# Mutating a nanobody against archaeal ribosomal protein L18e

The starting design was a 112-residue nanobody modelled against L18e, a protein of the archaeal 50S ribosomal subunit. All structures and binding effects described here came from computation, and none from experiment.

Target sequence: MYGTSNVNLRILIASLKKKSNFWKKVSELLSVPARKRITVNLGKLNDYKDGDIVVIPGKLVAGGQLDKKLTISCWRFSEAVLTKIKNSGSKVVSLHDLAMKDSNGNTLRLVA

Starting nanobody, numbered sequentially rather than by an antibody scheme: EVQLVESGGGLVQAGGSLRLSCVASGITISGYINAWYRQPPGNERDWVATIIDGTSFSADSVKGRFTVSRDNAKNTLYLQMNSLEPEDTATYYCWDKNNNIWGQGTLVTVSS

Structure prediction before any mutation:
Amino acid sequence: MYGTSNVNLRILIASLKKKSNFWKKVSELLSVPARKRITVNLGKLNDYKDGDIVVIPGKLVAGGQLDKKLTISCWRFSEAVLTKIKNSGSKVVSLHDLAMKDSNGNTLRLVA
Amino acid sequence: EVQLVESGGGLVQAGGSLRLSCVASGITISGYINAWYRQPPGNERDWVATIIDGTSFSADSVKGRFTVSRDNAKNTLYLQMNSLEPEDTATYYCWDKNNNIWGQGTLVTVSS
């Protein structure tokens, strides 16, 4: 479950470093020690507009409610937050898959 | 050289249907993130629907009435609009989010 995150994170970081400045920044924010990585409450995502694609270079946790329809990508989701996202009608895409589909990132919203 | 061209707009009575097309040239839209937005007269551009990996989701205001699809062989994005309401009157734009390219728009007018 979580026992391989360091290896998988290293692979992800290496992949993102090869992409645009947006993805390089995401890789830098992920490269910090785990205790320094960003944690974002779900409710903070209401600051964005319906249809936005938001990238969290860290963990998304279930604090608050999501009233917007977003595409959400982050390194880790808590189990509770995934249920809330599905129930809200928002979509989840892994960081790897999103970077493959949008290697430029100019229209993505970085949540820091 | 690279462009998205919308077509299929026009005047339609409330309760009617239209299918919009967005033909891409100079780029391939398969495997990318594409969206429909609309701009009602005198208002800002609003999100309508997004397609990712052949899966789509849409704004609550059009849910159940509008369907996004993509024909990769024709390099064309579609918006099927059913049960049209006067509030759907807007210029409709397709968007290739990866390349941040918009079409010129096609006007839809829904009369009561």
């Amino acid at each position: 479950m979580y026992g391989t995150s360091n290896v998988n994170l290293r692979i992800l970081i290496a992949s993102l470093k090869k992409k645009s400045n947006f993805w390089k920044k995401v890789s830098e924010l992920l490269s910090v020690p785990a205790r320094k990585r960003i944690t974002v409450n779900l409710g903070k995502l209401n600051d964005y507009k319906d249809g936005d694609i938001v990238v969290i270079p860290g963990k998304l946790v279930a604090g608050g409610q999501l009233d917007k329809k977003l595409t959400i990508s982050c390194w880790r989701f808590s189990e509770a937050v995934l249920t809330k996202i599905k129930n809200s009608g928002s979509k989840v895409v892994s960081l790897h898959d999103l970077a493959m589909k949008d290697s430029n990132g100019n229209t993505l919203r970085l949540v820091a | 050289e690279v462009q998205l061209v919308e077509s299929g707009g026009g005047l339609v009575q409330a309760g009617g249907s239209l299918r919009l097309s967005c033909v891409a040239s100079g780029i391939t839209i398969s495997g990318y993130i594409n969206a429909w937005y609309r701009q009602p007269p005198g208002n800002e551009r609003d999100w309508v629907a997004t397609i990712i990996d052949g899966t789509s989701f849409s704004a609550d205001s059009v849910k159940g009435r509008f369907t996004v699809s993509r024909d990769n062989a024709k390099n064309t994005l579609y918006l099927q609009m059913n049960s049209l309401e006067p509030e759907d009157t807007a210029t409709y734009y397709c968007w290739d989010k990866n390349n941040n390219i918009w079409g010129q728009g096609t006007l839809v007018t829904v009369s009561s």

The nanobody's CDR2 lay against the target's strands, with I52 and F57 meeting target K91, while binder D53 paired with target K101 on a helix. CDR1 and CDR3 converged on target I53, and CDR3 also reached the loop residues D102 and T107 of the target. From the framework, W47 covered target D50, G51 and K69, and E44 and D60 formed salt bridges with target K49 and K69, respectively.

Each mutant was built on, and compared with, the working design, meaning the best one so far.

## The contacts around target I53

The first mutant, K97F in CDR3, sharply decreased predicted affinity. The lysine had rested against target I53 and made a backbone hydrogen bond to target T107, but with phenylalanine the model could not place the nanobody reliably. A rigid, uncharged ring was probably a poor substitute for a flexible, charged chain.

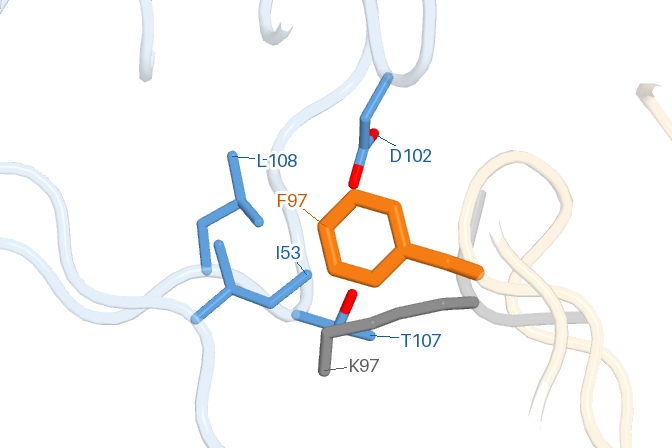
K97F laid onto the earlier design's pose, with the old side chain gray, the new one orange and target I53, D102, T107 and L108 blue. Here and below, any dashes link polar atoms that lie close in one sampled model; only those that persist from model to model count as bonds in the text.

I33V in CDR1 also brought a large decrease in predicted affinity. The isoleucine had touched target I53 and K101, whereas the valine mutant had no dependable binding mode. Valine is only one carbon smaller, which suggested a need for a close nonpolar fit.

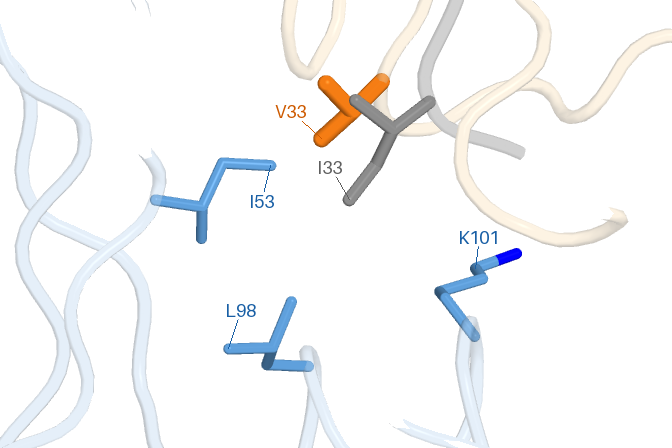
I33V beside target I53, L98 and K101.

With K97L, predicted affinity decreased steeply, and the docking became uncertain. Leucine could in principle have replaced lysine's hydrocarbon contact with target I53, so hydrophobicity alone seemed insufficient here.

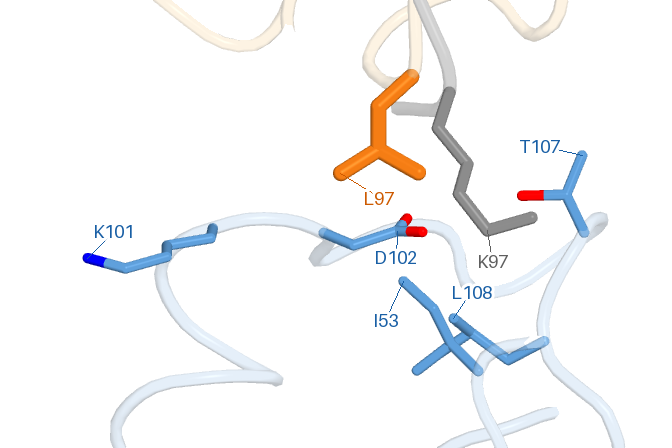
K97L superimposed on the earlier pose, with target I53, K101, D102, T107 and L108.

I33D greatly decreased predicted affinity and left no credible complex. Although aspartate might have paired with target K101, it would also have put a charge against nonpolar target I53, probably at the cost of shedding bound water.

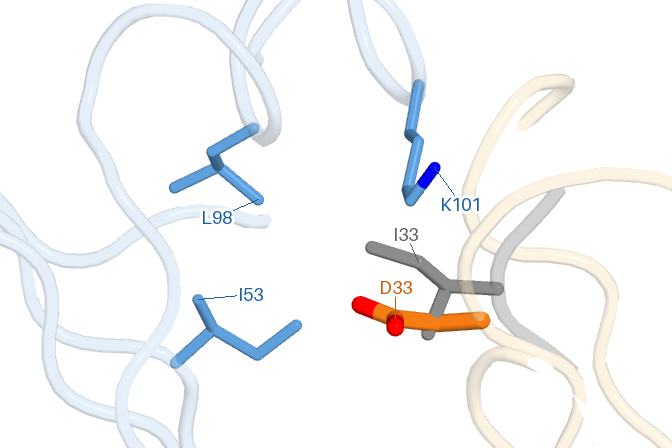
I33D overlaid on the earlier pose, near target I53, L98 and K101.

## The CDR loops beside target K101

The CDR2 double mutant I52F/F57Y showed a large decrease in predicted affinity. Binder I52 had fitted among target T71, K91 and K101, and F57 had lain along target K69, L70 and K91. Both side chains grew and the placement became unreliable, but this mutant could not separate their effects.

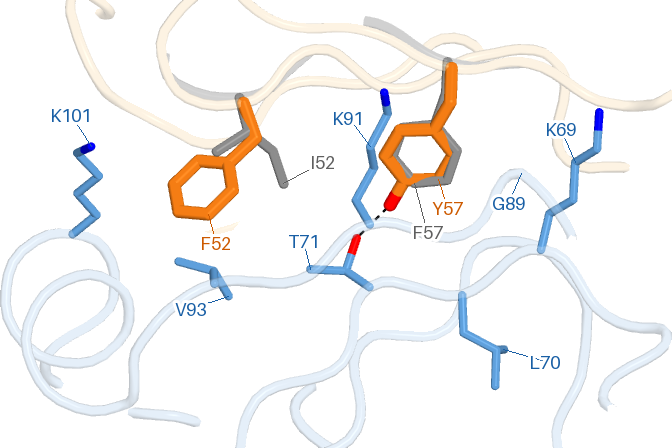
I52F/F57Y with target K69, L70, T71, G89, K91, V93 and K101.

N98S in CDR3 increased predicted affinity. Asparagine had leaned on target D102, while serine formed a hydrogen bond to the backbone of target K101. Binder I52 also gained contact with target V93, and binder K97 exchanged its backbone hydrogen bond to target T107 for one through its side chain. The smaller residue may have let the loop settle more comfortably against the target. This mutant became the working design.

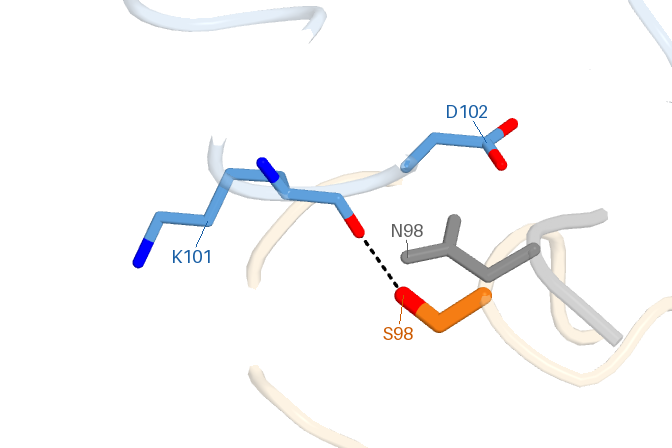
N98S next to target K101 and D102.

Predicted affinity decreased with I33L. Leucine kept the contact with target I53, but binder Y32 parted from target L98, and binder I52 from target V93. Since leucine and isoleucine are isomers, the different branching probably nudged the neighbouring loops out of position.

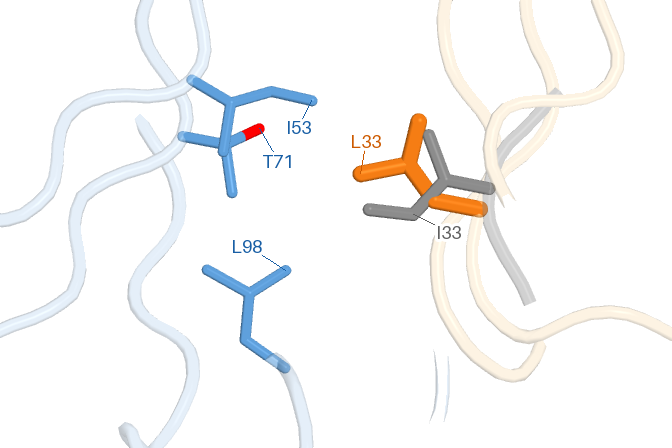
I33L among target I53, T71 and L98.

K97Q caused predicted affinity to decrease heavily. In the working design, the lysine touched target I53 and L108, hydrogen bonded to target T107 and formed a salt bridge with target D102. Glutamine can donate hydrogen bonds but is shorter and neutral, and no trustworthy pose emerged with it.

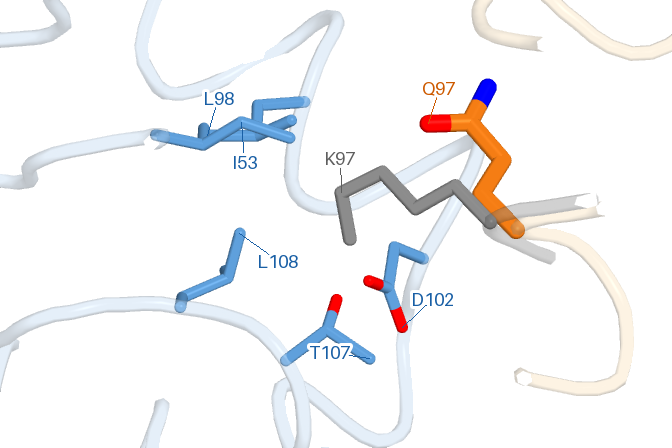
K97Q placed on the earlier pose, with target I53, L98, D102, T107 and L108.

## The target strands and the T107 loop

For F57K, the decrease in predicted affinity was large, and the model found no convincing arrangement. The phenyl ring had covered target K69, L70 and K91. Lysine removed that flat surface and presumably brought repulsion from the two target lysines.

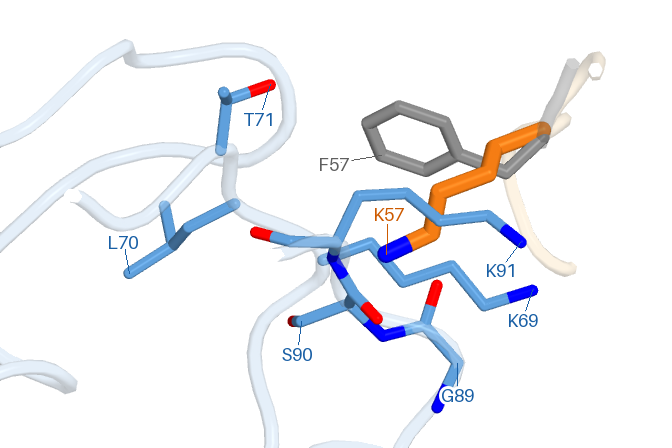
F57K set onto the earlier pose, alongside target K69, L70, T71, G89, S90 and K91.

I52V/F57Y decreased predicted affinity. Tyrosine retained the ring's contacts and added hydrogen bonds to target T71 and the backbone of target L70 and T71. Valine, however, only grazed target V93, where isoleucine had contacted target T71, K91 and V93. Binder K97 regained its backbone bond to target T107, but binder Y32 and W95 lost touch with target L98 and I53, respectively. Poorer packing may have outweighed the new bonds.

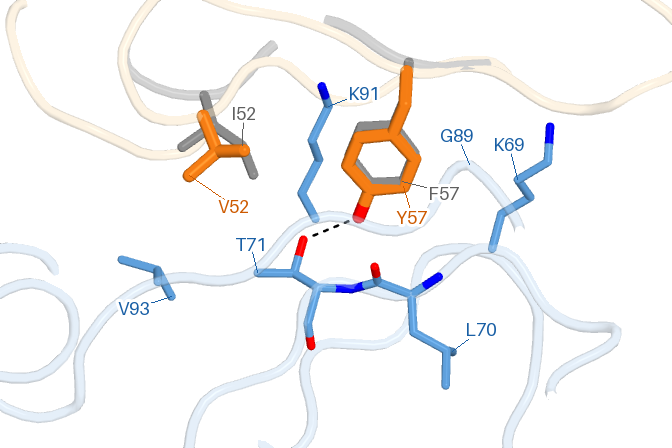
I52V/F57Y against target K69, L70, T71, G89, K91 and V93.

I52F/N100Q produced a steep decrease in predicted affinity, with no well-defined complex. It enlarged both binder I52, seated against the target's strands, and N100, which touched target T107 from CDR3. Both mutants containing I52F had now fared badly, consistent with crowding by the ring, though neither tested it alone.

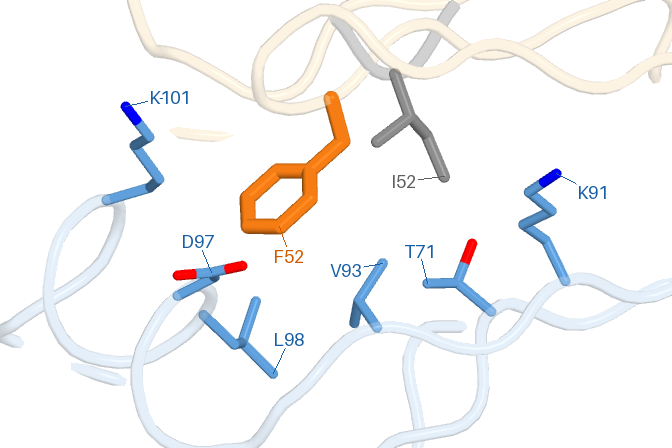
The I52F mutation of this pair, with target T71, K91, V93, D97, L98 and K101.

Predicted affinity decreased sharply for I33K, whose position on the target was uncertain. Lysine replaced a compact contact with target I53 by a long, charged chain. Together with the aspartate mutant, this suggested that neither charge suited the site.

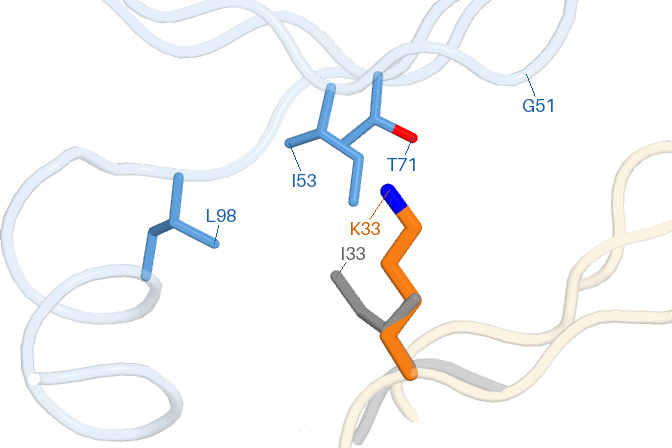
K in place of binder I33 (I33K), overlaid on the earlier pose with target G51, I53, T71 and L98.

K97N likewise gave a large decrease in predicted affinity and could not be docked with confidence. Shorter than glutamine and also neutral, asparagine probably could not reproduce lysine's reach across target I53 and L108 or its attraction to target D102.

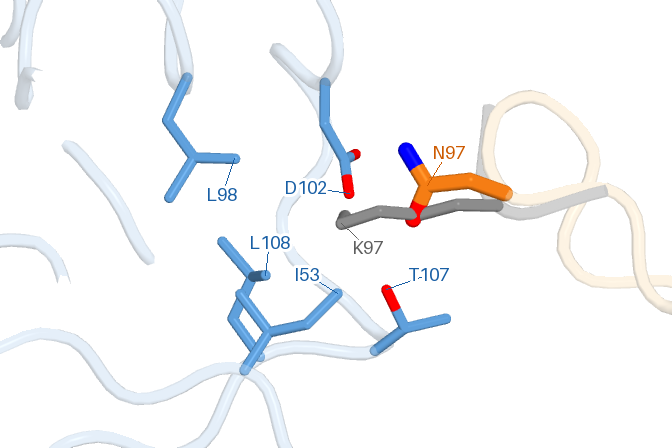
K97N superimposed on the earlier pose, near target I53, L98, D102, T107 and L108.

N100L decreased predicted affinity by a wide margin, leaving the binding mode unresolved. It replaced the amide beside target T107 with a hydrocarbon of similar size. That polar loop may have favored a polar neighbour, but the modest original contact did not explain so large an effect.

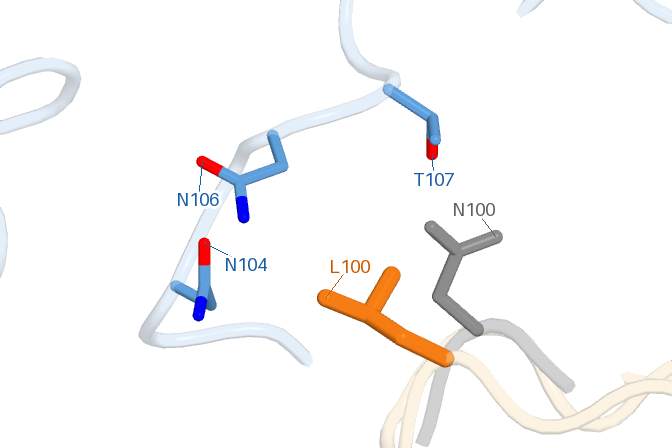
N100L beside target N104, N106 and T107.

F57Y on its own increased predicted affinity. The ring stayed against target K69, L70 and K91, while the tyrosine hydrogen bonded to both the side chain and backbone of target T71, plausibly anchoring CDR2. Binder I33 and D53 regained contact with target K101, the latter through a salt bridge. Lost were the contacts of binder Y32 with target L98 and binder W95 with target I53, and the salt bridge from binder K97 to target D102.

This mutant became the working design. It differed from the I52V/F57Y mutant only at binder position 52, which identified valine as the liability in that pair.

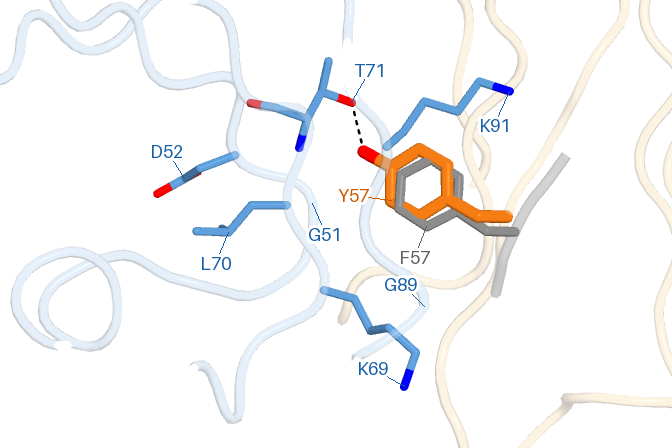
F57Y with target G51, D52, K69, L70, T71, G89 and K91.

## CDR3 along the target backbone

With K97S came a large decrease in predicted affinity and no reliable placement. The lysine had been touching target I53 and bonding through the backbone to target T107. Serine has the same backbone, so the loss of length or charge was the likelier cause.

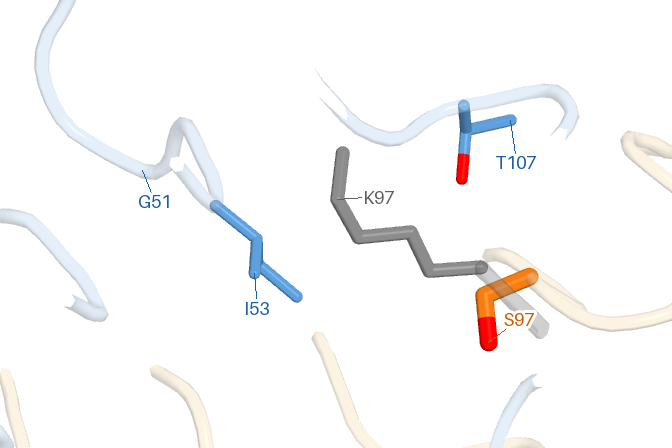
K97S laid over the earlier pose, with target G51, I53 and T107.

Predicted affinity increased with N34M/K97R. In CDR1, neither asparagine nor methionine at position 34 touched the target consistently. Arginine preserved lysine's contacts with target I53 and T107 and added a hydrogen bond to the T107 backbone, as suits a long, positive side chain rich in donors. That offered a plausible explanation, but an indirect contribution from methionine could not be excluded. Both mutations entered the working design.

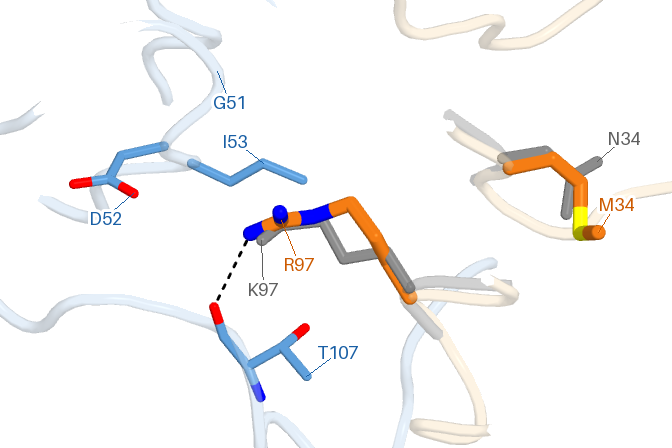
N34M/K97R with target G51, D52, I53 and T107.

S98A left predicted affinity essentially unchanged. Alanine kept the contact with target D102 but lost serine's hydrogen bond to the backbone of target K101. The earlier benefit of N98S therefore probably owed more to small size than to that bond. The working design kept serine.

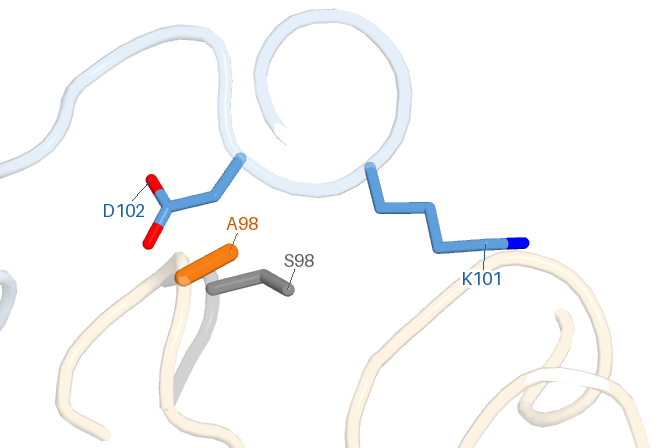
S98A next to target K101 and D102.

## The assembled complex

The best design overall was N34M/F57Y/K97R/N98S. Its predicted affinity was greatly increased over the start, and its interface was modelled with confidence.

Final nanobody: EVQLVESGGGLVQAGGSLRLSCVASGITISGYIMAWYRQPPGNERDWVATIIDGTSYSADSVKGRFTVSRDNAKNTLYLQMNSLEPEDTATYYCWDRSNNIWGQGTLVTVSS

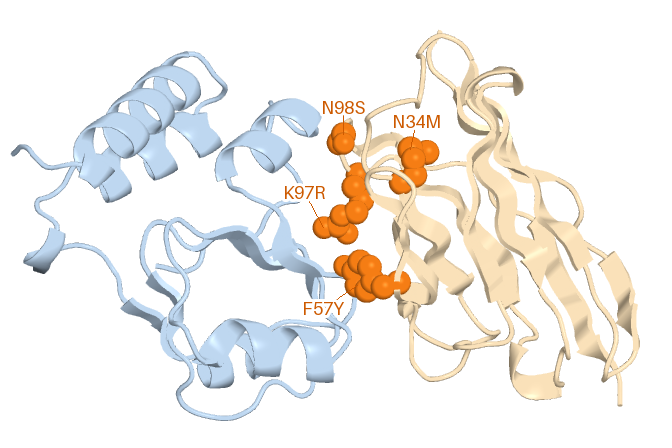
The whole final complex, with the target pale blue, the binder pale orange and the side chains that differ from the start as orange spheres.

## What L18e asks of a binder

The predictions favored closely fitted nonpolar side chains against the target's strands. Isoleucine was preferred at binder position 33, against target I53, where valine, leucine and either charge all fared worse. At binder position 52, beside target T71, isoleucine outperformed valine, and phenylalanine appeared only in poorly performing pairs. Binder position 57 favored an aromatic ring across target K69, L70 and K91, ideally tyrosine to bond with target T71, and disfavored lysine.

In CDR3, the predictions favored a long, positive side chain at position 97, either lysine or arginine, the latter tested only with N34M. Every neutral replacement there sharply decreased predicted affinity. Position 98 favored a small residue, serine or alanine, and position 100 favored asparagine over leucine. Binder W47, S58 and W95 and the salt bridges from binder D53 and D60 to target K101 and K69 also featured in the final interface, but their importance was untested.